# Redesigning a minibinder against a Syntrophomonadaceae phosphoesterase

The target was a phosphoesterase from Syntrophomonadaceae.

Target sequence: MKIAVTGDTHGQVDKILKAIKKQQVDVIIFTGDYVRDARFLEEKLQLPVFSVAGNCDARGEEQQERQIELAQKKFFVTHGHRLYVKRGLQSLYYRAQEVEAQVAIFGHTHTPFCQEVEGIWLINPGSPTYPRGLNPKETYVIINVENNRIFPMVLSLN

Starting binder sequence: MEIELRNLSPEEVKAKLREIHREHGIDVRFPLKNVDEGERALKRLPRMILTQEVGGYVFRFPFRREGDKVRVDLEVRPLN

The predicted pose of the binder on its target:
Amino acid sequence: MKIAVTGDTHGQVDKILKAIKKQQVDVIIFTGDYVRDARFLEEKLQLPVFSVAGNCDARGEEQQERQIELAQKKFFVTHGHRLYVKRGLQSLYYRAQEVEAQVAIFGHTHTPFCQEVEGIWLINPGSPTYPRGLNPKETYVIINVENNRIFPMVLSLN
Amino acid sequence: MEIELRNLSPEEVKAKLREIHREHGIDVRFPLKNVDEGERALKRLPRMILTQEVGGYVFRFPFRREGDKVRVDLEVRPLN
Repeated sequence: MKIAVTGDTHGQVDKILKAIKKQQVDVIIFTGDYVRDARFLEEKLQLPVFSVAGNCDARGEEQQERQIELAQKKFFVTHGHRLYVKRGLQSLYYRAQEVEAQVAIFGHTHTPFCQEVEGIWLINPGSPTYPRGLNPKETYVIINVENNRIFPMVLSLN
Repeated sequence: MEIELRNLSPEEVKAKLREIHREHGIDVRFPLKNVDEGERALKRLPRMILTQEVGGYVFRFPFRREGDKVRVDLEVRPLN
């Protein structure tokens, strides 16, 4: 199974649409900002897209978090603003542990992150259009799930 | 509240969720926007389970494809 992860597109979707199309994925997980960009990707690619609301999305437009089991792996998905991910990842990790997730996917920071911490993968795709941080790069993530194992990879659009 | 219903249509689950809202005041949205979304997803994903925590309860929706139809279970239990 091949999963594309993106978010924080903020209305600019052309580059990420082309990149994901080339990857031939089975499903897209979208971290919010903006949920309407996830709907655009779903329409253009005709793929399942599971999205969460970001801090810039209207309340009630989408779920604030999702628990999704795919290929026998449990994914916890949040934009991350409600878990204060700009200050650290402890609340995110605790929440993922509480719901027994193997993967926690977040956004908000516009900076990619991909590390396994105490048996849980913490994954931020960054932003494909508005990256932040030192030496910012436009990014997204591909997750392969094979033989009951998770293989995440951060990819650059640059 | 504890509920376990198996082998439902998406419409039967939506009807049950409306009943739960009326009886318990817990407003839970069906986790897929429409039937077409479920059918499209299940062509690529042989099984998926969507879970929501609402109103002190865990709502679990195991989805599967059965021929050309989407089938779903509804499992509801207290959060703790």

All structures and outcomes were computed rather than measured, with each shift in binding reflecting how a structure prediction model rated that variant's interface.

## Step 1: L50V + R60Q

L50V + R60Q made the binder far less likely to bind, by the model. L50, on the binder's second strand, had rested against target F50 and I68. The shorter valine reached only F50, and the pose shifted. On the third strand, R60Q removed a glancing contact with target E69. Poorer hydrophobic packing was a plausible cause, though the two changes were not separated. The starting design remained the running best.

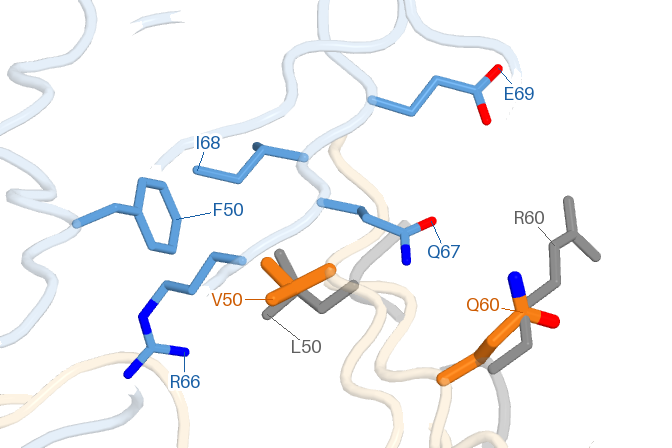
L50V + R60Q near target F50, I68 and E69, with old side chains in gray, new ones in orange and target residues in blue. Throughout, dashed lines are the polar contacts of just the one model drawn; the discussion ignores those that don't recur across predictions.

## Step 2: I49V

With I49V, the predicted chance of binding hardly moved, and the change was not kept. Both side chains lay against target E69, and both versions of this second-strand residue formed a backbone hydrogen bond with it. Such strand pairing uses main-chain atoms, which probably explained why one β-branched residue could stand in for another.

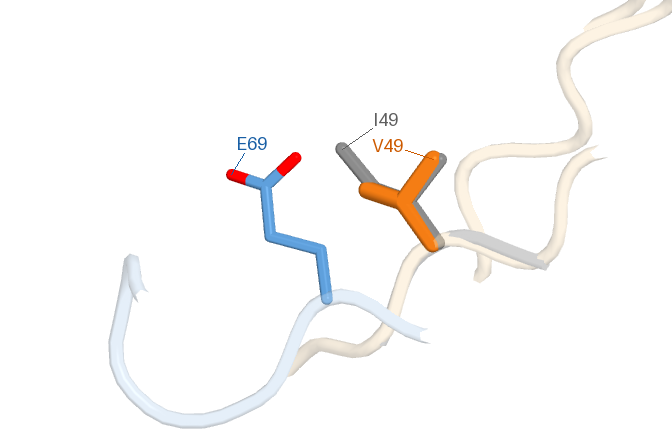
I49V beside target E69.

## Step 3: R29E + L50R

The model judged R29E + L50R far less likely to bind than the running best, and could not place it reliably. R29, on the second helix, had hydrogen-bonded to the backbone of target G60, and glutamate lacks arginine's donor groups. L50R put a charge where leucine had covered target F50 and I68. Either change could have done the damage.

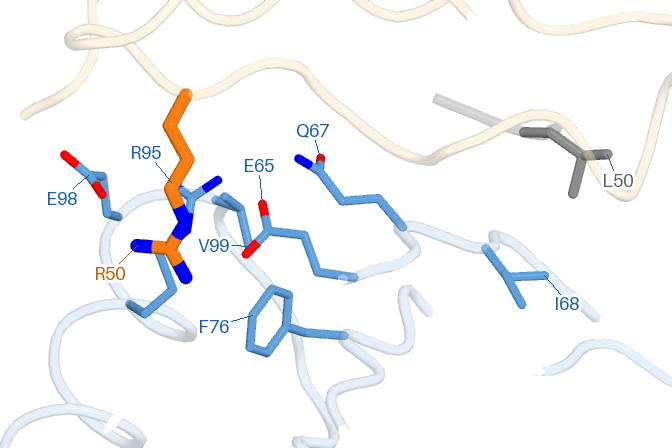
L50R, with the variant laid onto the earlier pose, near target Q67, I68, F76 and R95.

## Step 4: R47Y

R47Y left the binder about as likely to bind as before, by the model, and was set aside. This second-strand arginine had only brushed target E69, and tyrosine found no lasting partner. The position seemed too peripheral for the swap to matter.

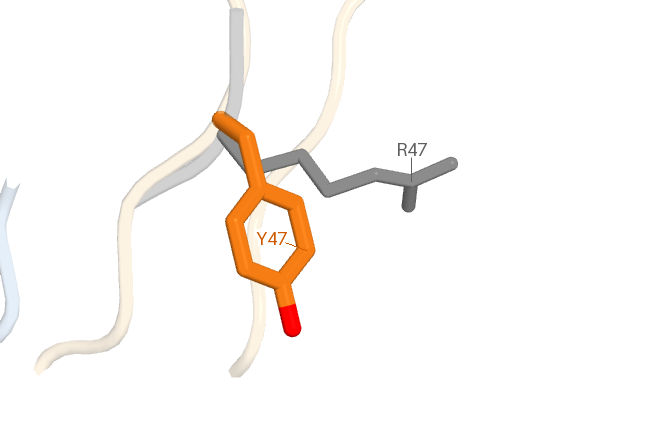
R47Y, with no target residue close enough to be drawn.

## Step 5: R29L + E53L

After R29L + E53L, predicted binding was far less likely, and no dependable pose emerged. E53, on the second strand, had made a hydrogen bond to target Q67 and a salt bridge with target R95, while binder R29 had bonded to the backbone of target G60. Leucine side chains could supply none of these, but each change's share of the loss was unclear.

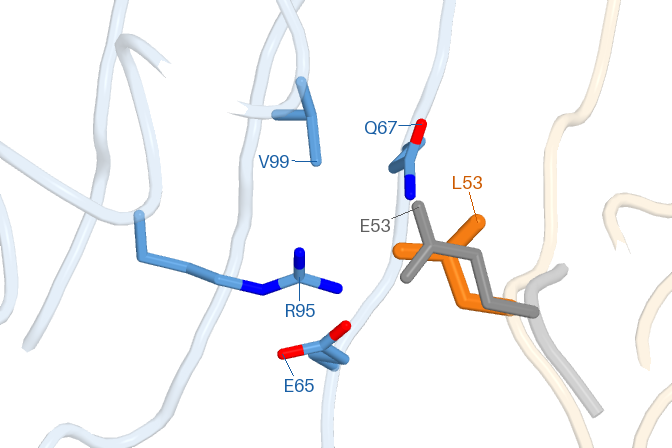
E53L, with the variant laid onto the earlier pose, near target E65, Q67, R95 and V99.

## Step 6: Q52E

Q52E was neither more nor less likely to bind in the model, so glutamine stayed. This second-strand residue had leaned on target Q63, and glutamate hydrogen-bonded to it instead. The new bond may have brought little because exposed polar groups are already well served by water.

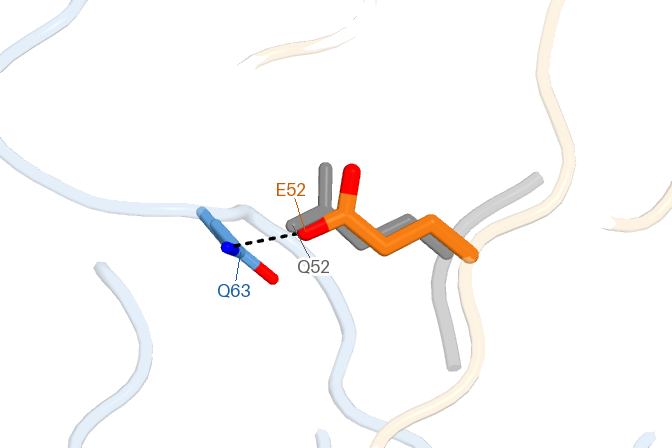
Q52E beside target Q63.

## Step 7: V28I + K33R

V28I + K33R made binding more likely, by the model, and became the running best. Loop position 28 had no consistent target contact before or after. On the second helix, K33 had also lacked a partner, whereas arginine lay against target R39. Despite their like charges, two flat guanidinium groups can stack. Binder R44 also gained a hydrogen bond to the backbone of target V25. These contacts may have helped, but neither change was tested alone.

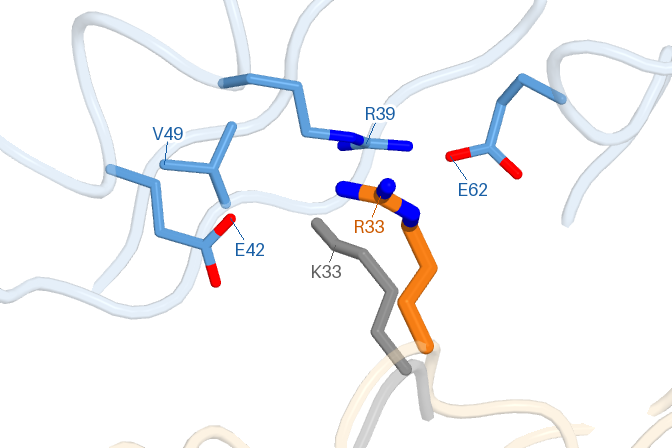
K33R near target R39, E42 and E62.

## Step 8: A41M + R60Y

The modelled likelihood of binding held steady with A41M + R60Y, and neither change was carried forward. On the second helix, methionine extended alanine's contact with target P48 to include F50. Tyrosine at position 60 lost the faint touch on target E69. Binder R40 and R44 meanwhile lost packing against target Q46 and L47, respectively, perhaps offsetting the added hydrophobic contact.

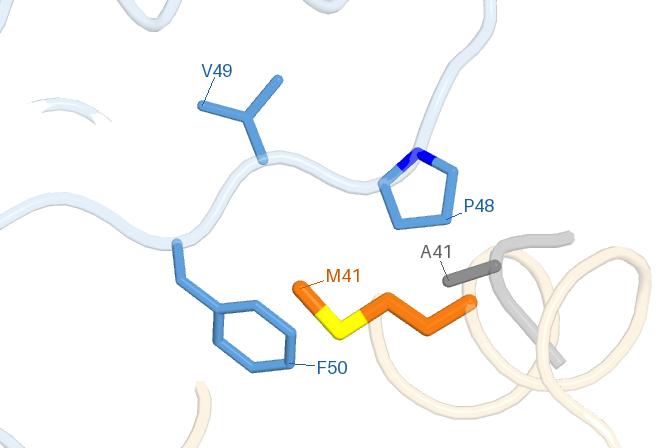
A41M beside target P48, V49 and F50.

## Step 9: M48W + I49H

M48W + I49H gave a variant that the model found far less likely to bind. The contacts did not readily explain this. Tryptophan still met target F50, and histidine kept the strand pairing with target E69 while adding a hydrogen bond. Binder R44 lost its bond to target V25, but the starting design had also lacked it. One or both rings may have fitted poorly on the second strand.

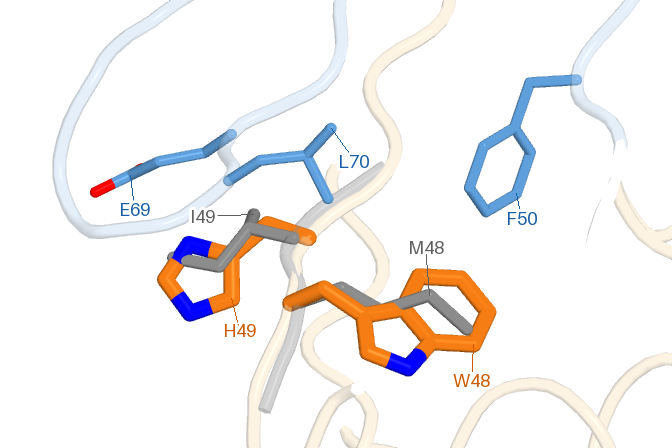
M48W + I49H near target F50, E69 and L70.

## Step 10: V13A + I49V

By the model, V13A + I49V was about as likely to bind as the running best, which stayed in place. Position 13, on the first helix, made no regular target contact in either form. Valine at position 49 again preserved the packing and backbone bond with target E69, as in step 2.

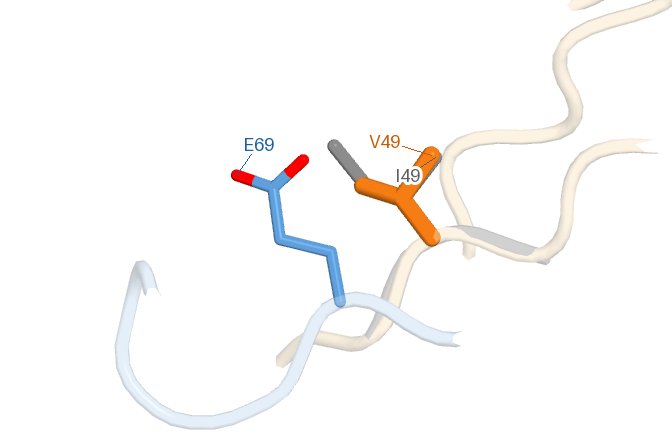
I49V next to target E69.

## Step 11: R44S

R44S lowered the predicted likelihood of binding. From the second helix, arginine had formed a salt bridge with target D26, hydrogen-bonded to the backbone of target V25 and lain along target L47 and P48. Serine only grazed D26 and P48, apparently lacking the reach and charge to engage these target loops.

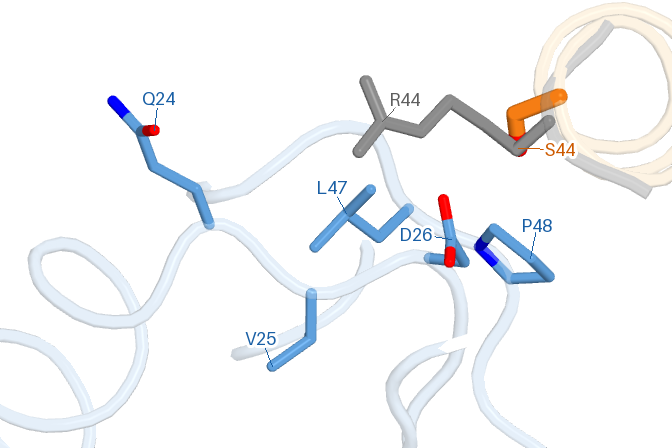
R44S near target V25, D26, L47 and P48.

## Step 12: E53M

With E53M, the binder was less likely to bind, according to the model. Methionine found a hydrophobic contact with target V99 but gave up the hydrogen bond to target Q67 and the salt bridge with target R95. Binder L50 also slipped off target F50. This single change suggested that glutamate's polar contacts helped hold the strand in place.

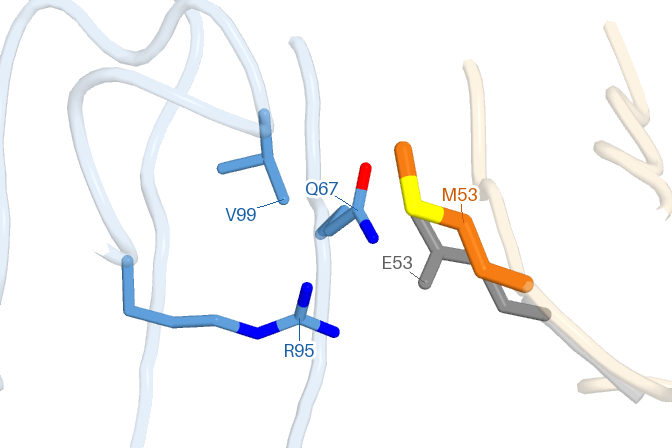
E53M among target Q67, R95 and V99.

## Step 13: R44Y

The model rated R44Y less likely to bind than the running best. Tyrosine covered target D26, L47 and P48, but made neither the salt bridge with D26 nor the bond to the backbone of target V25. Together with R44S, this implied that bulk alone could not replace arginine's charged, hydrogen-bonding tip.

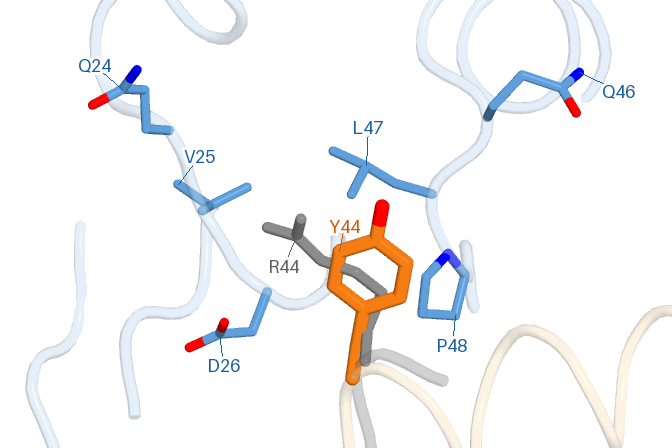
R44Y beside target V25, D26, L47 and P48.

## Step 14: R40E

R40E made binding less likely in the prediction. This second-helix arginine had both packed against and hydrogen-bonded to target Q46, which glutamate scarcely reached. Binder R44 lost its bond to target V25 as well. A negative charge may also have been unwelcome near target E42, the salt-bridge partner of R40 in the starting design.

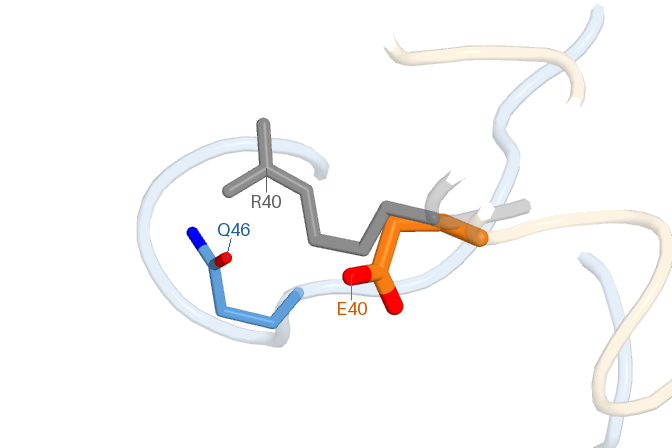
R40E beside target Q46.

## Step 15: R40Q + Q52Y

For R40Q + Q52Y, the modelled chance of binding fell sharply. Glutamine at position 40 lost the hydrogen bond to target Q46 and merely skimmed that residue and target E42, L47 and P48. Tyrosine at position 52 turned a marginal contact with target Q63 into packing and a hydrogen bond. Losing R40 fitted the result of step 14, but the tyrosine could also have contributed.

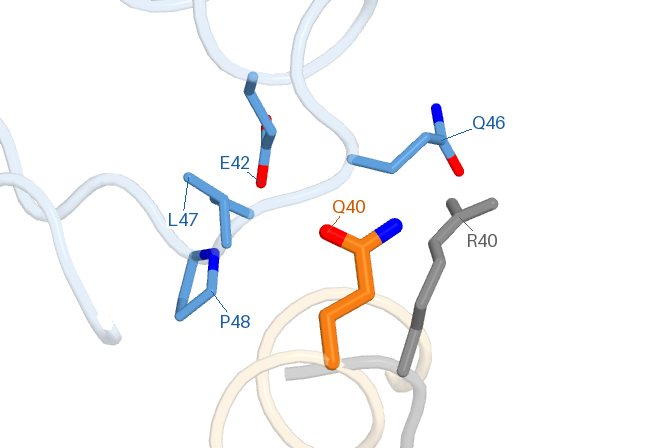
R40Q near target E42, Q46, L47 and P48.

## Step 16: L45F

L45F made no clear difference to how likely the model thought binding was, and leucine was retained. In the loop after the second helix, leucine had contacted target M1, V27, P48 and F50. Phenylalanine kept the first two and exchanged the others for target L70. This nonpolar patch seemed to accept either hydrophobic shape.

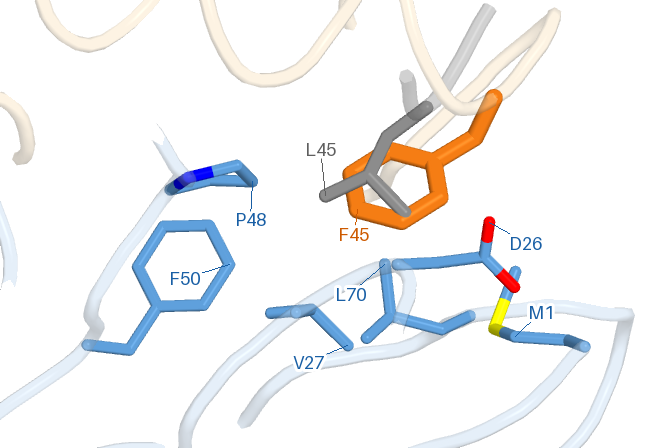
L45F among target M1, V27, P48, F50 and L70.

## Step 17: L50Q

L50Q came out less likely to bind, by the model. Glutamine stayed against target I68 and added a hydrogen bond to target R66, but lost the packing against target F50. Along the strand, binder E53 lost its bond to target Q67. Like the valine in step 1, glutamine covered only half of the hydrophobic pair, suggesting that leucine's value lay in spanning both.

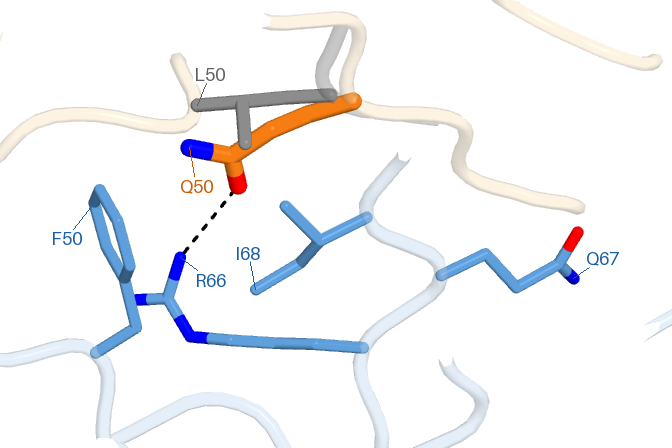
L50Q near target F50, R66, Q67 and I68.

## Step 18: E37D

E37D made the binder far more likely to bind, by the model, and joined V28I + K33R in the running best. On the second helix, glutamate had sat close to the like charge of target E42. Aspartate, one methylene shorter, formed a salt bridge with target R66 instead.

The surrounding contacts rearranged too. Binder F30 settled against target G60, E62 and Q63, while binder R40 lost its packing against target Q46 and binder L45 drew away from target M1 and V27. The gain probably came from exchanging a repulsion for an attraction, along with the new aromatic packing.

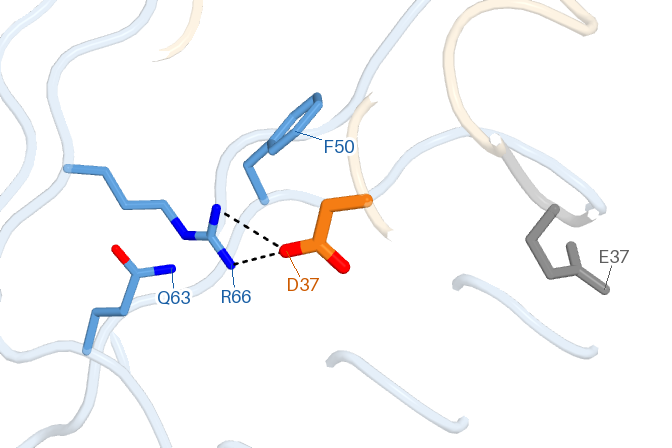
E37D, with the old binder laid onto the new pose, near target F50, Q63 and R66.

## Step 19: L45D

Predicted binding became far less likely with L45D, and the running best stood. By then, leucine only brushed target M1, D26 and L70, and aspartate made similarly faint contacts with target M1, A71 and Q72. The pose shifted, however, and binder F30 lost its packing against target G60, E62 and Q63. A carboxylate may have been poorly tolerated beside a nonpolar patch and the acidic target D26, with effects that spread across the interface.

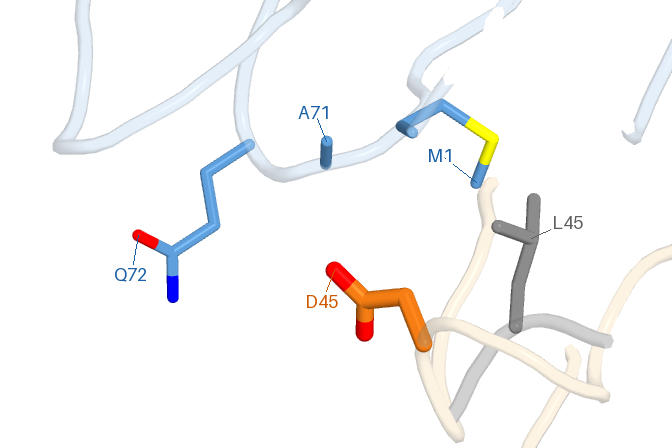
L45D, with the old binder laid onto the new pose, near target M1, A71 and Q72.

## The final design: V28I + K33R + E37D

The best design overall carried V28I + K33R + E37D. The model placed it confidently and found it far more likely to bind than the starting design.

Final binder sequence: MEIELRNLSPEEVKAKLREIHREHGIDIRFPLRNVDDGERALKRLPRMILTQEVGGYVFRFPFRREGDKVRVDLEVRPLN

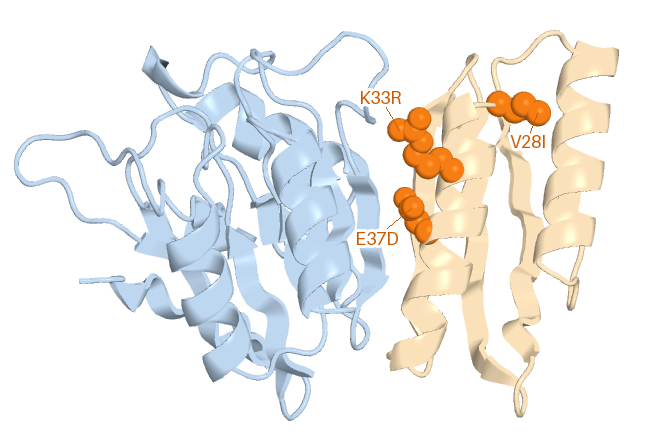
The whole final complex, with the target in pale blue, the binder in pale orange and the side chains of V28I + K33R + E37D as orange spheres.

## What this target wanted from a binder

The predictions favored a binder strand paired through the backbone of positions 49 and 51 with target E69 and Q67. Position 49 accepted isoleucine or valine. Hydrophobic side chains flanked it, with M48 covering target F50 and L70, and L50 spanning target F50 and I68. At position 53, glutamate was favored, engaging target Q67 and R95.

On the second helix, the clearest preference was for aspartate at position 37, opposite target R66. In the final pose, binder F30 lay on the target loop from G60 to Q63, and binder N34 hydrogen-bonded to target Q63 and R66. Binder R33 and R40 formed salt bridges with target E62 and E42, respectively. Arginine outperformed the single replacements at positions 40 and 44, although those comparisons preceded E37D, after which R44 retained only packing against target P48.

The predictions argued against glutamine at binder position 50, methionine at 53, and acids at 40 or 45, where the latter position accepted leucine or phenylalanine. They also disfavored M48W + I49H as a pair. Extra hydrogen bonds or packing were a poor guide by themselves, especially when they came at the expense of an existing salt bridge or hydrophobic contact.